Nanobody substitutions against a DUF192 domain-containing protein

The target is a DUF192 domain-containing protein from Gammaproteobacteria: MIIYRNLTGLLLLLITSSAVLAMDQAQVTVGSATFRVEVAQTPHERAQGLMFRRELPPDQGMLFIQSPSRAVFWMKNTYIPLDLLYFDADGRLAQIVAEVPPCTVPDCPSYSSHTTTIRYVLELNAGAAAQHHIEIGDRLRLEP

The starting binder is a nanobody, numbered sequentially along its chain: EVQLVESGGGLVQAGGSLRLSCVASGISFLSPSMAWYRQPPGNERDWVATIYRGNTNYADSVKGRFTVSRDNAKNTLYLQMNSLEPEDTATYYCWDTTRQIWGQGTLVTVSS

Modelled complex:
Amino acid sequence: MIIYRNLTGLLLLLITSSAVLAMDQAQVTVGSATFRVEVAQTPHERAQGLMFRRELPPDQGMLFIQSPSRAVFWMKNTYIPLDLLYFDADGRLAQIVAEVPPCTVPDCPSYSSHTTTIRYVLELNAGAAAQHHIEIGDRLRLEP
Amino acid sequence: EVQLVESGGGLVQAGGSLRLSCVASGISFLSPSMAWYRQPPGNERDWVATIYRGNTNYADSVKGRFTVSRDNAKNTLYLQMNSLEPEDTATYYCWDTTRQIWGQGTLVTVSS
Repeated sequence: MIIYRNLTGLLLLLITSSAVLAMDQAQVTVGSATFRVEVAQTPHERAQGLMFRRELPPDQGMLFIQSPSRAVFWMKNTYIPLDLLYFDADGRLAQIVAEVPPCTVPDCPSYSSHTTTIRYVLELNAGAAAQHHIEIGDRLRLEP
Repeated sequence: EVQLVESGGGLVQAGGSLRLSCVASGISFLSPSMAWYRQPPGNERDWVATIYRGNTNYADSVKGRFTVSRDNAKNTLYLQMNSLEPEDTATYYCWDTTRQIWGQGTLVTVSS
């Protein structure tokens, strides 16, 4: 019944500059699949997310890092459908919200984690988890 | 117009078993990501189990006793509950994670 507590991570914003203002980049491996990711660590970076992106290459994604807590993510101003992968503090995949549709209307739903211990969220193109045979329990490995 | 309807709840003695079903109507298929939640009397809904396609995860309080499964041909999600304890007494809800749809709930009462 409590759908919302004033949780961090609800709002994602776009960076649009002629110079690339780089979020950190890294490589992540989930099970046997490898992705090049932009890393969103600060509140501003997490709020920006993948907003306004018209495409995301198949081998790329975005990794959000937060203090272990309930993940509350939405697709506001996100033009491409995504898979949301929620990893616990030990780096184990705890939950996948698969094939989440774009949302460009004012009132977008939030996709909350089942638990309060989520440390990492990986956003991939919709269907990537199925295509790469990613499974609950798979470990995230972050490689600088 | 999309509905999830749970069934299979009832009164059971501690140590007993129940199998809950959740049938989806108004759609051709369950979402890849489905879950069970439960709401004990006077409390908030708590997560019980999740399934992504065929992969599962469980709350610590039910691991080893509960099993979530799905039959996509029947648009049905299941929760097999074994070794039931009085603390398992709750209304159990099916949850479609992608569509953000709750079922109506089915009551399970575990007597000591």

All structures and binding effects here are computed, not measured in a laboratory.

In the first round, what does Asn55Trp do to the binder? Asn55, in CDR2, rests against the target's loop residues Glu135 and Ile136.

Result: The variant is predicted to bind far worse. No reliable binding pose emerges, perhaps because the bulky indole cannot fit beside that loop.

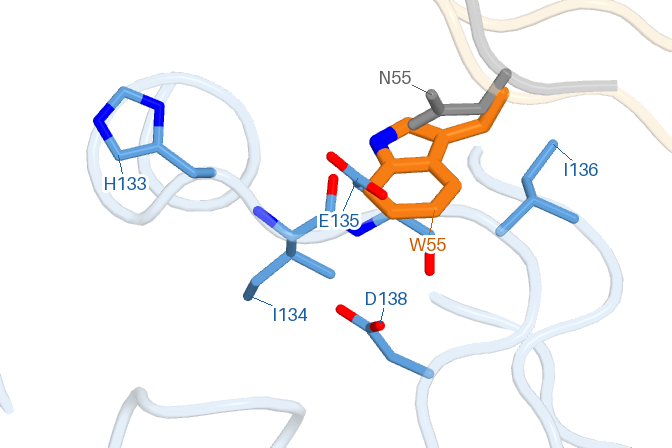
Asn55Trp near target Glu135 and Ile136, with the old side chain gray, the new one orange and target residues blue. Dashes in these pictures mark polar contacts in a single prediction; a bond that most other predictions lack is treated as absent in the text.

The binder's Ser33, in CDR1, hydrogen-bonds to the backbone of target Ile96 and Ala98. How does Ser33Tyr fare?

Result: Computed binding goes down sharply, and the complex cannot be placed with confidence. Tyrosine keeps a hydroxyl but holds it much farther out, probably overshooting a backbone that serine reaches at close range.

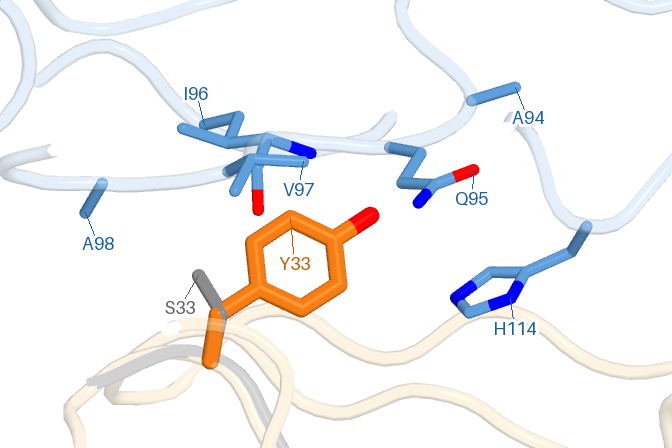
Ser33Tyr near target Ile96, Val97 and Ala98.

What follows from Asn57Met? This CDR2 asparagine hydrogen-bonds to the backbone of target Ala94 and touches Ile136.

Result: The variant is a poorer predicted binder. Met57 lies against target Cys103 and Val105 instead, while binder Ser33 and Tyr52 lose their contacts with Ala98, and Trp47 its contact with Thr115. Removing the amide's hydrogen bond may let the whole binder shift.

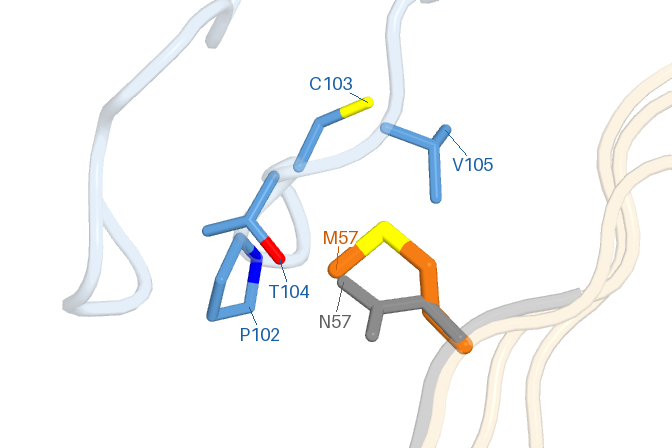
Asn57Met with target Cys103 and Val105.

Arg53, also in CDR2, leans on Ala130 in a target helix. What is the effect of Arg53Lys?

Result: Computed binding goes down steeply, with no dependable pose. The positive charge is retained, so arginine's reach or its flat guanidinium group may be what counts.

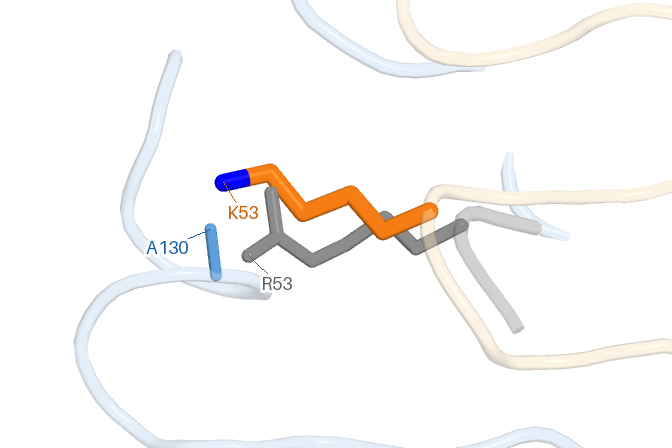
Arg53Lys beside target Ala130.

How does Asn57Lys compare with the working design, whose Asn57 meets target Ala94 and Ile136?

Result: It is a much poorer predicted binder, and its placement is uncertain. Lysine can donate hydrogen bonds, but like methionine it is long and flexible, and probably cannot reproduce the short amide's link to the backbone.

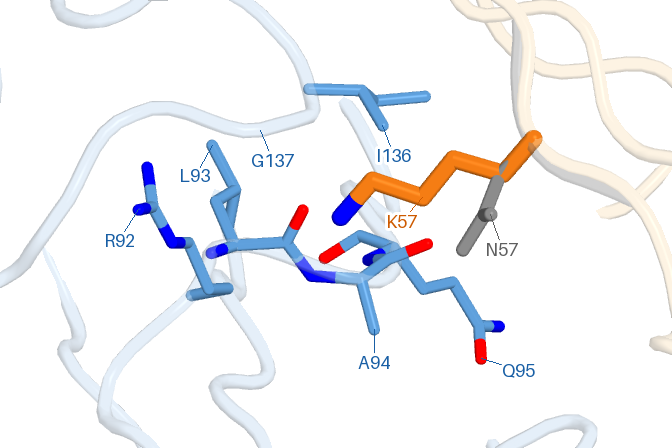
Asn57Lys near target Ala94, Gln95 and Ile136.

In CDR3, Gln100 lies against target Tyr111. What happens with Gln100Gly?

Result: The binder is predicted to bind much worse and settles into no convincing pose. Glycine leaves no side chain to meet the ring and may also loosen CDR3.

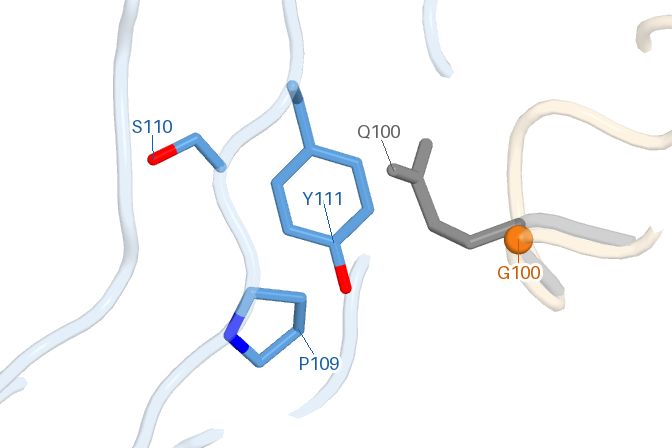
Gln100Gly near target Pro109, Ser110 and Tyr111.

What does Ser33Arg do, at the position that bonds to the backbone of target Ile96 and Ala98?

Result: Computed binding goes down by a wide margin, again without a trustworthy pose. Arginine offers several donors, yet like tyrosine it seems too large for this close approach.

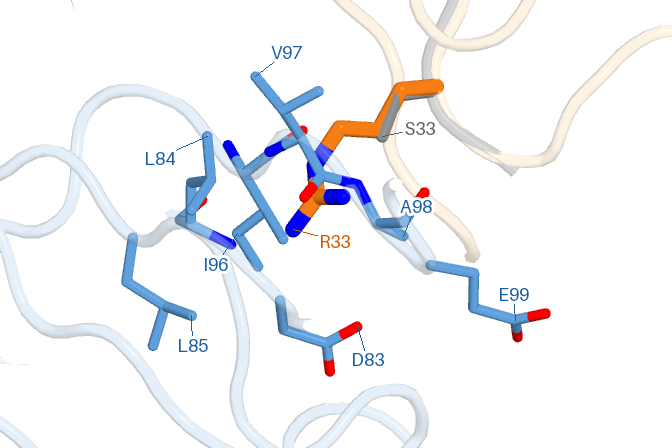
Ser33Arg near target Ile96, Ala98 and Glu99.

The binder's Thr98, in CDR3, hydrogen-bonds to the backbone of target Ala98. How does the next round's Thr98Ser turn out?

Result: The variant is predicted to bind far worse. Ser98 keeps the hydrogen bond, so the contacts do not explain the loss. Threonine's methyl group may help hold the loop in shape.

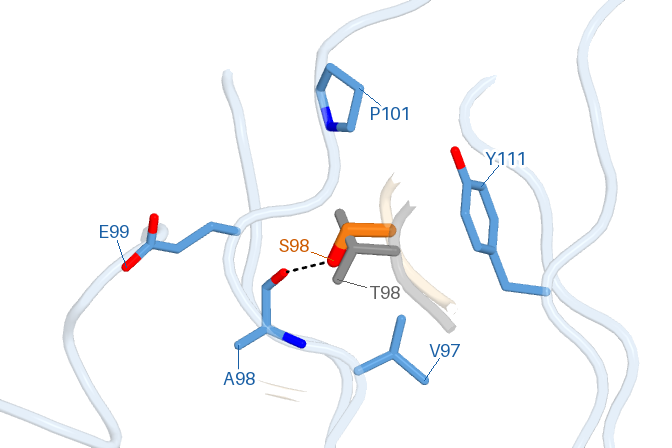
Thr98Ser with target Val97, Ala98 and Glu99.

What about Thr98Val, which puts a methyl in place of the hydroxyl at this link to target Ala98?

Result: Computed binding goes down. Val98 makes no lasting target contact, and binder Ser33 also loses its bond to Ala98. The position seems to need both hydroxyl and branching, though valine costs less than serine does.

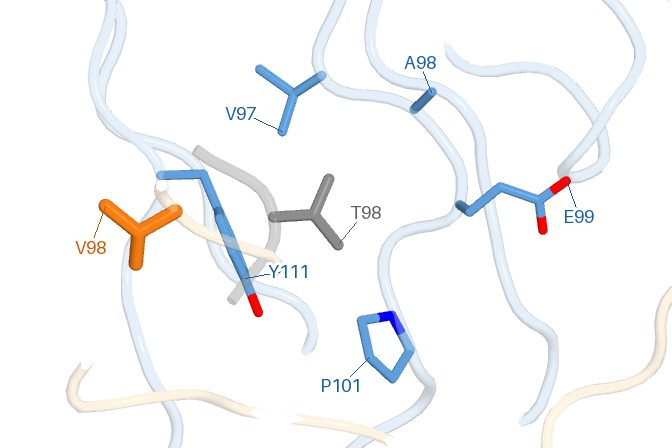
Thr98Val with target Val97, Ala98 and Glu99.

Pro32, in CDR1, sits against target Ala98. What does Pro32Leu bring?

Result: The variant is a better predicted binder and becomes the working design. Leu32 touches the same alanine, so no new partner accounts for the gain. Leucine may cover it more snugly, or removing proline may relax the backbone beside Ser33.

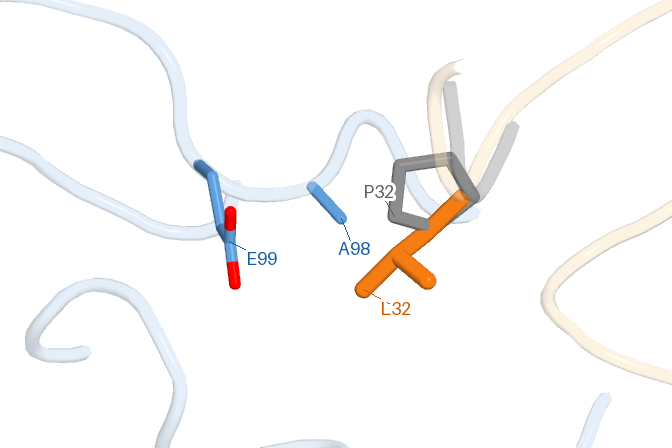
Pro32Leu beside target Ala98 and Glu99.

With Leu32 in place, how does Thr56Ile fare? This CDR2 threonine only grazes target Ile136.

Result: It is predicted to bind worse. Ile56 is just as marginal a contact, leaving the drop unexplained by the interface. A hydrophobic side chain may simply be ill suited to a spot with so little to cover it.

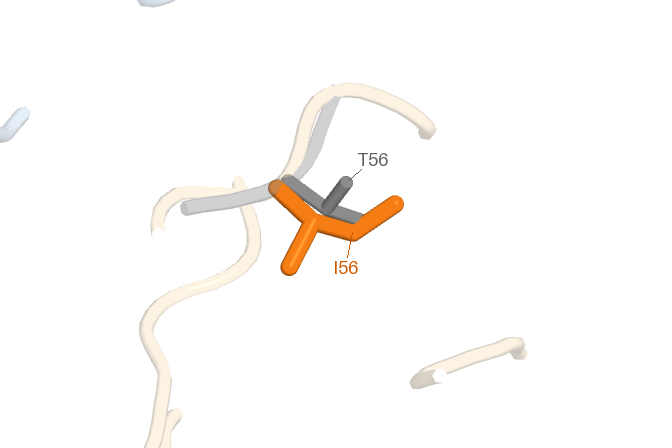
Thr56Ile, with no target residue close enough to be drawn.

The binder's Asn55 still rests on target Glu135 and Ile136. What is the outcome of Asn55Ser?

Result: Computed binding goes up, and Ser55 joins Leu32 in the working design. Serine keeps both contacts and adds a hydrogen bond to the Ile136 backbone, while binder Tyr52 gains contact with target Ala129. A small polar residue probably lets CDR2 sit closer, consistent with tryptophan's poor showing here.

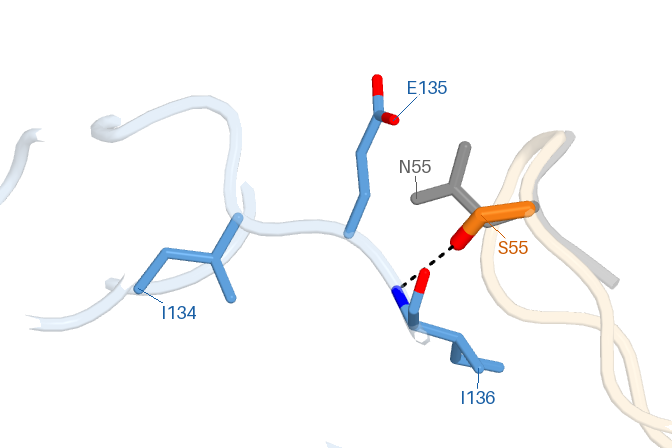
Asn55Ser with target Ile134, Glu135 and Ile136.

Thr50, in CDR2, both touches and hydrogen-bonds to target His114. What does Thr50Asp change?

Result: The variant is a poorer predicted binder. Asp50 keeps both interactions, so the contacts offer no explanation. One possibility is that taking a carboxylate out of water costs more than the histidine repays.

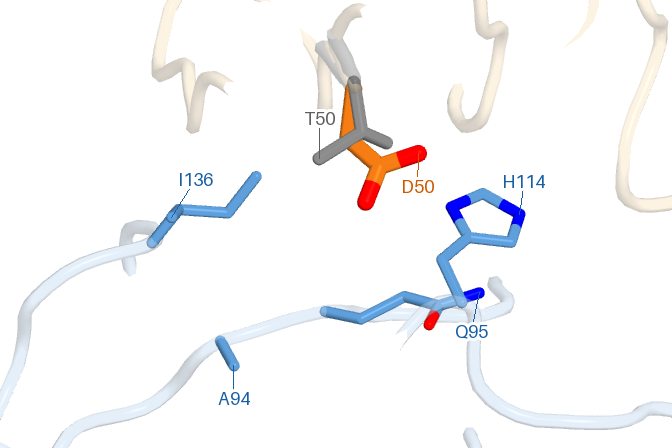
Thr50Asp with target His114, Ala94 and Gln95.

How does the working design respond to Ser33Trp, where the serine bonds to the backbone of target Ile96 and Ala98?

Result: It is predicted to bind far worse, and no pose stands out as credible. Tryptophan, tyrosine and arginine differ in chemistry but are all large, which points to a lack of room.

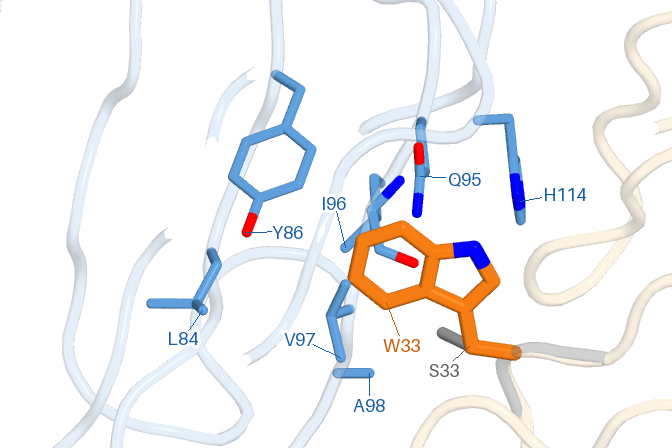
Ser33Trp near target Gln95, Ile96 and Ala98.

The binder's Gln100 contacts the ring of target Tyr111. What comes of Gln100Phe?

Result: Computed binding goes down. Phe100 touches Tyr111 and also target Pro109, but binder Thr97 loses contact with target Val97. The rigid ring may pull CDR3 out of position, trading one contact for another.

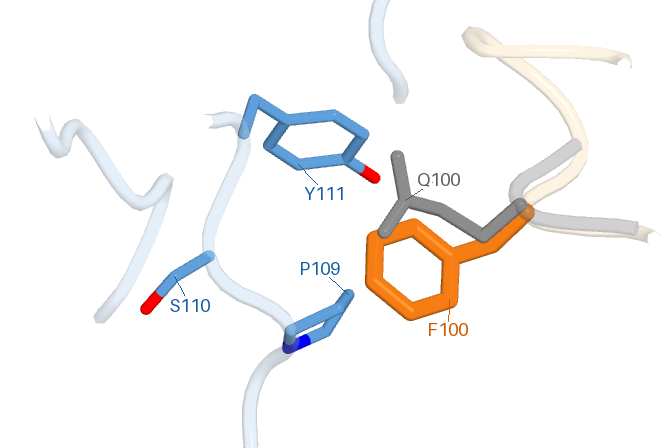
Gln100Phe with target Pro109 and Tyr111.

What does Asn57Val do to the residue that bonds to target Ala94 and touches Ile136?

Result: The variant is a far poorer predicted binder. Val57 stays against Ile136 but loses the backbone hydrogen bond. Since this compact replacement suffers as the long ones do, the amide itself appears to matter.

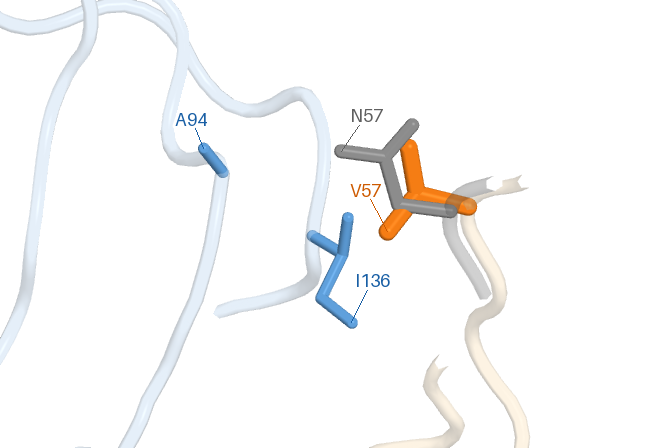
Asn57Val with target Ala94 and Ile136.

The binder's Ser55 touches target Glu135 and Ile136 and bonds to the latter's backbone. How does Ser55Val compare?

Result: Computed binding goes down heavily. Valine touches both residues but loses the hydrogen bond. The site probably rewards a small side chain with a hydroxyl over nonpolar bulk.

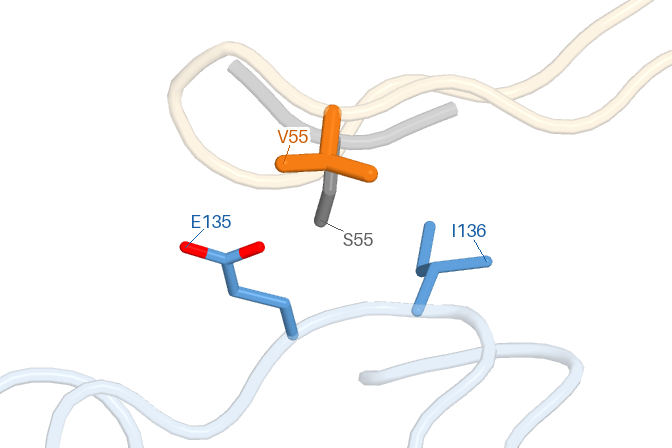
Ser55Val with target Glu135 and Ile136.

The best design overall carries Pro32Leu and Asn55Ser. It is predicted to bind far better than the start, with a confidently modelled interface: EVQLVESGGGLVQAGGSLRLSCVASGISFLSLSMAWYRQPPGNERDWVATIYRGSTNYADSVKGRFTVSRDNAKNTLYLQMNSLEPEDTATYYCWDTTRQIWGQGTLVTVSS

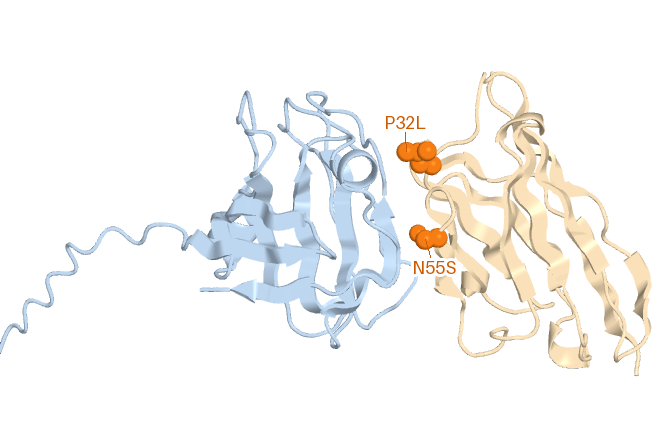
The final complex, with the target pale blue, the binder pale orange and the changed side chains, Leu32 and Ser55, as orange spheres.

The predictions favor a binder that meets this target's backbone with short polar side chains. Along the target stretch from Ala94 to Ala98, that means serine at binder position 33, asparagine at 57 and threonine at 98, with the nonpolar Leu32 covering Ala98. At target Ile136, they favor a small hydrogen-bonding residue at 55, with serine the best tried.

They also favor keeping arginine at binder position 53, which in the final model bonds to the backbone of target Ala130, a neutral threonine at 50 against His114, and glutamine at 100 against Tyr111. The binder's Tyr37 and Trp47 flank target His114, Tyr52 spans Ile96, Ala98, Ala129 and Ile136, and Thr97 touches Val97, although none of these binder positions is varied.

The changes to avoid are large residues at 33, hydrophobic ones at 55 to 57, lysine at 57, a negative charge at 50, and glycine or phenylalanine at 100. Even conservative swaps such as Arg53Lys and Thr98Ser carry large predicted costs, so keeping a charge or a hydrogen bond is not enough on its own.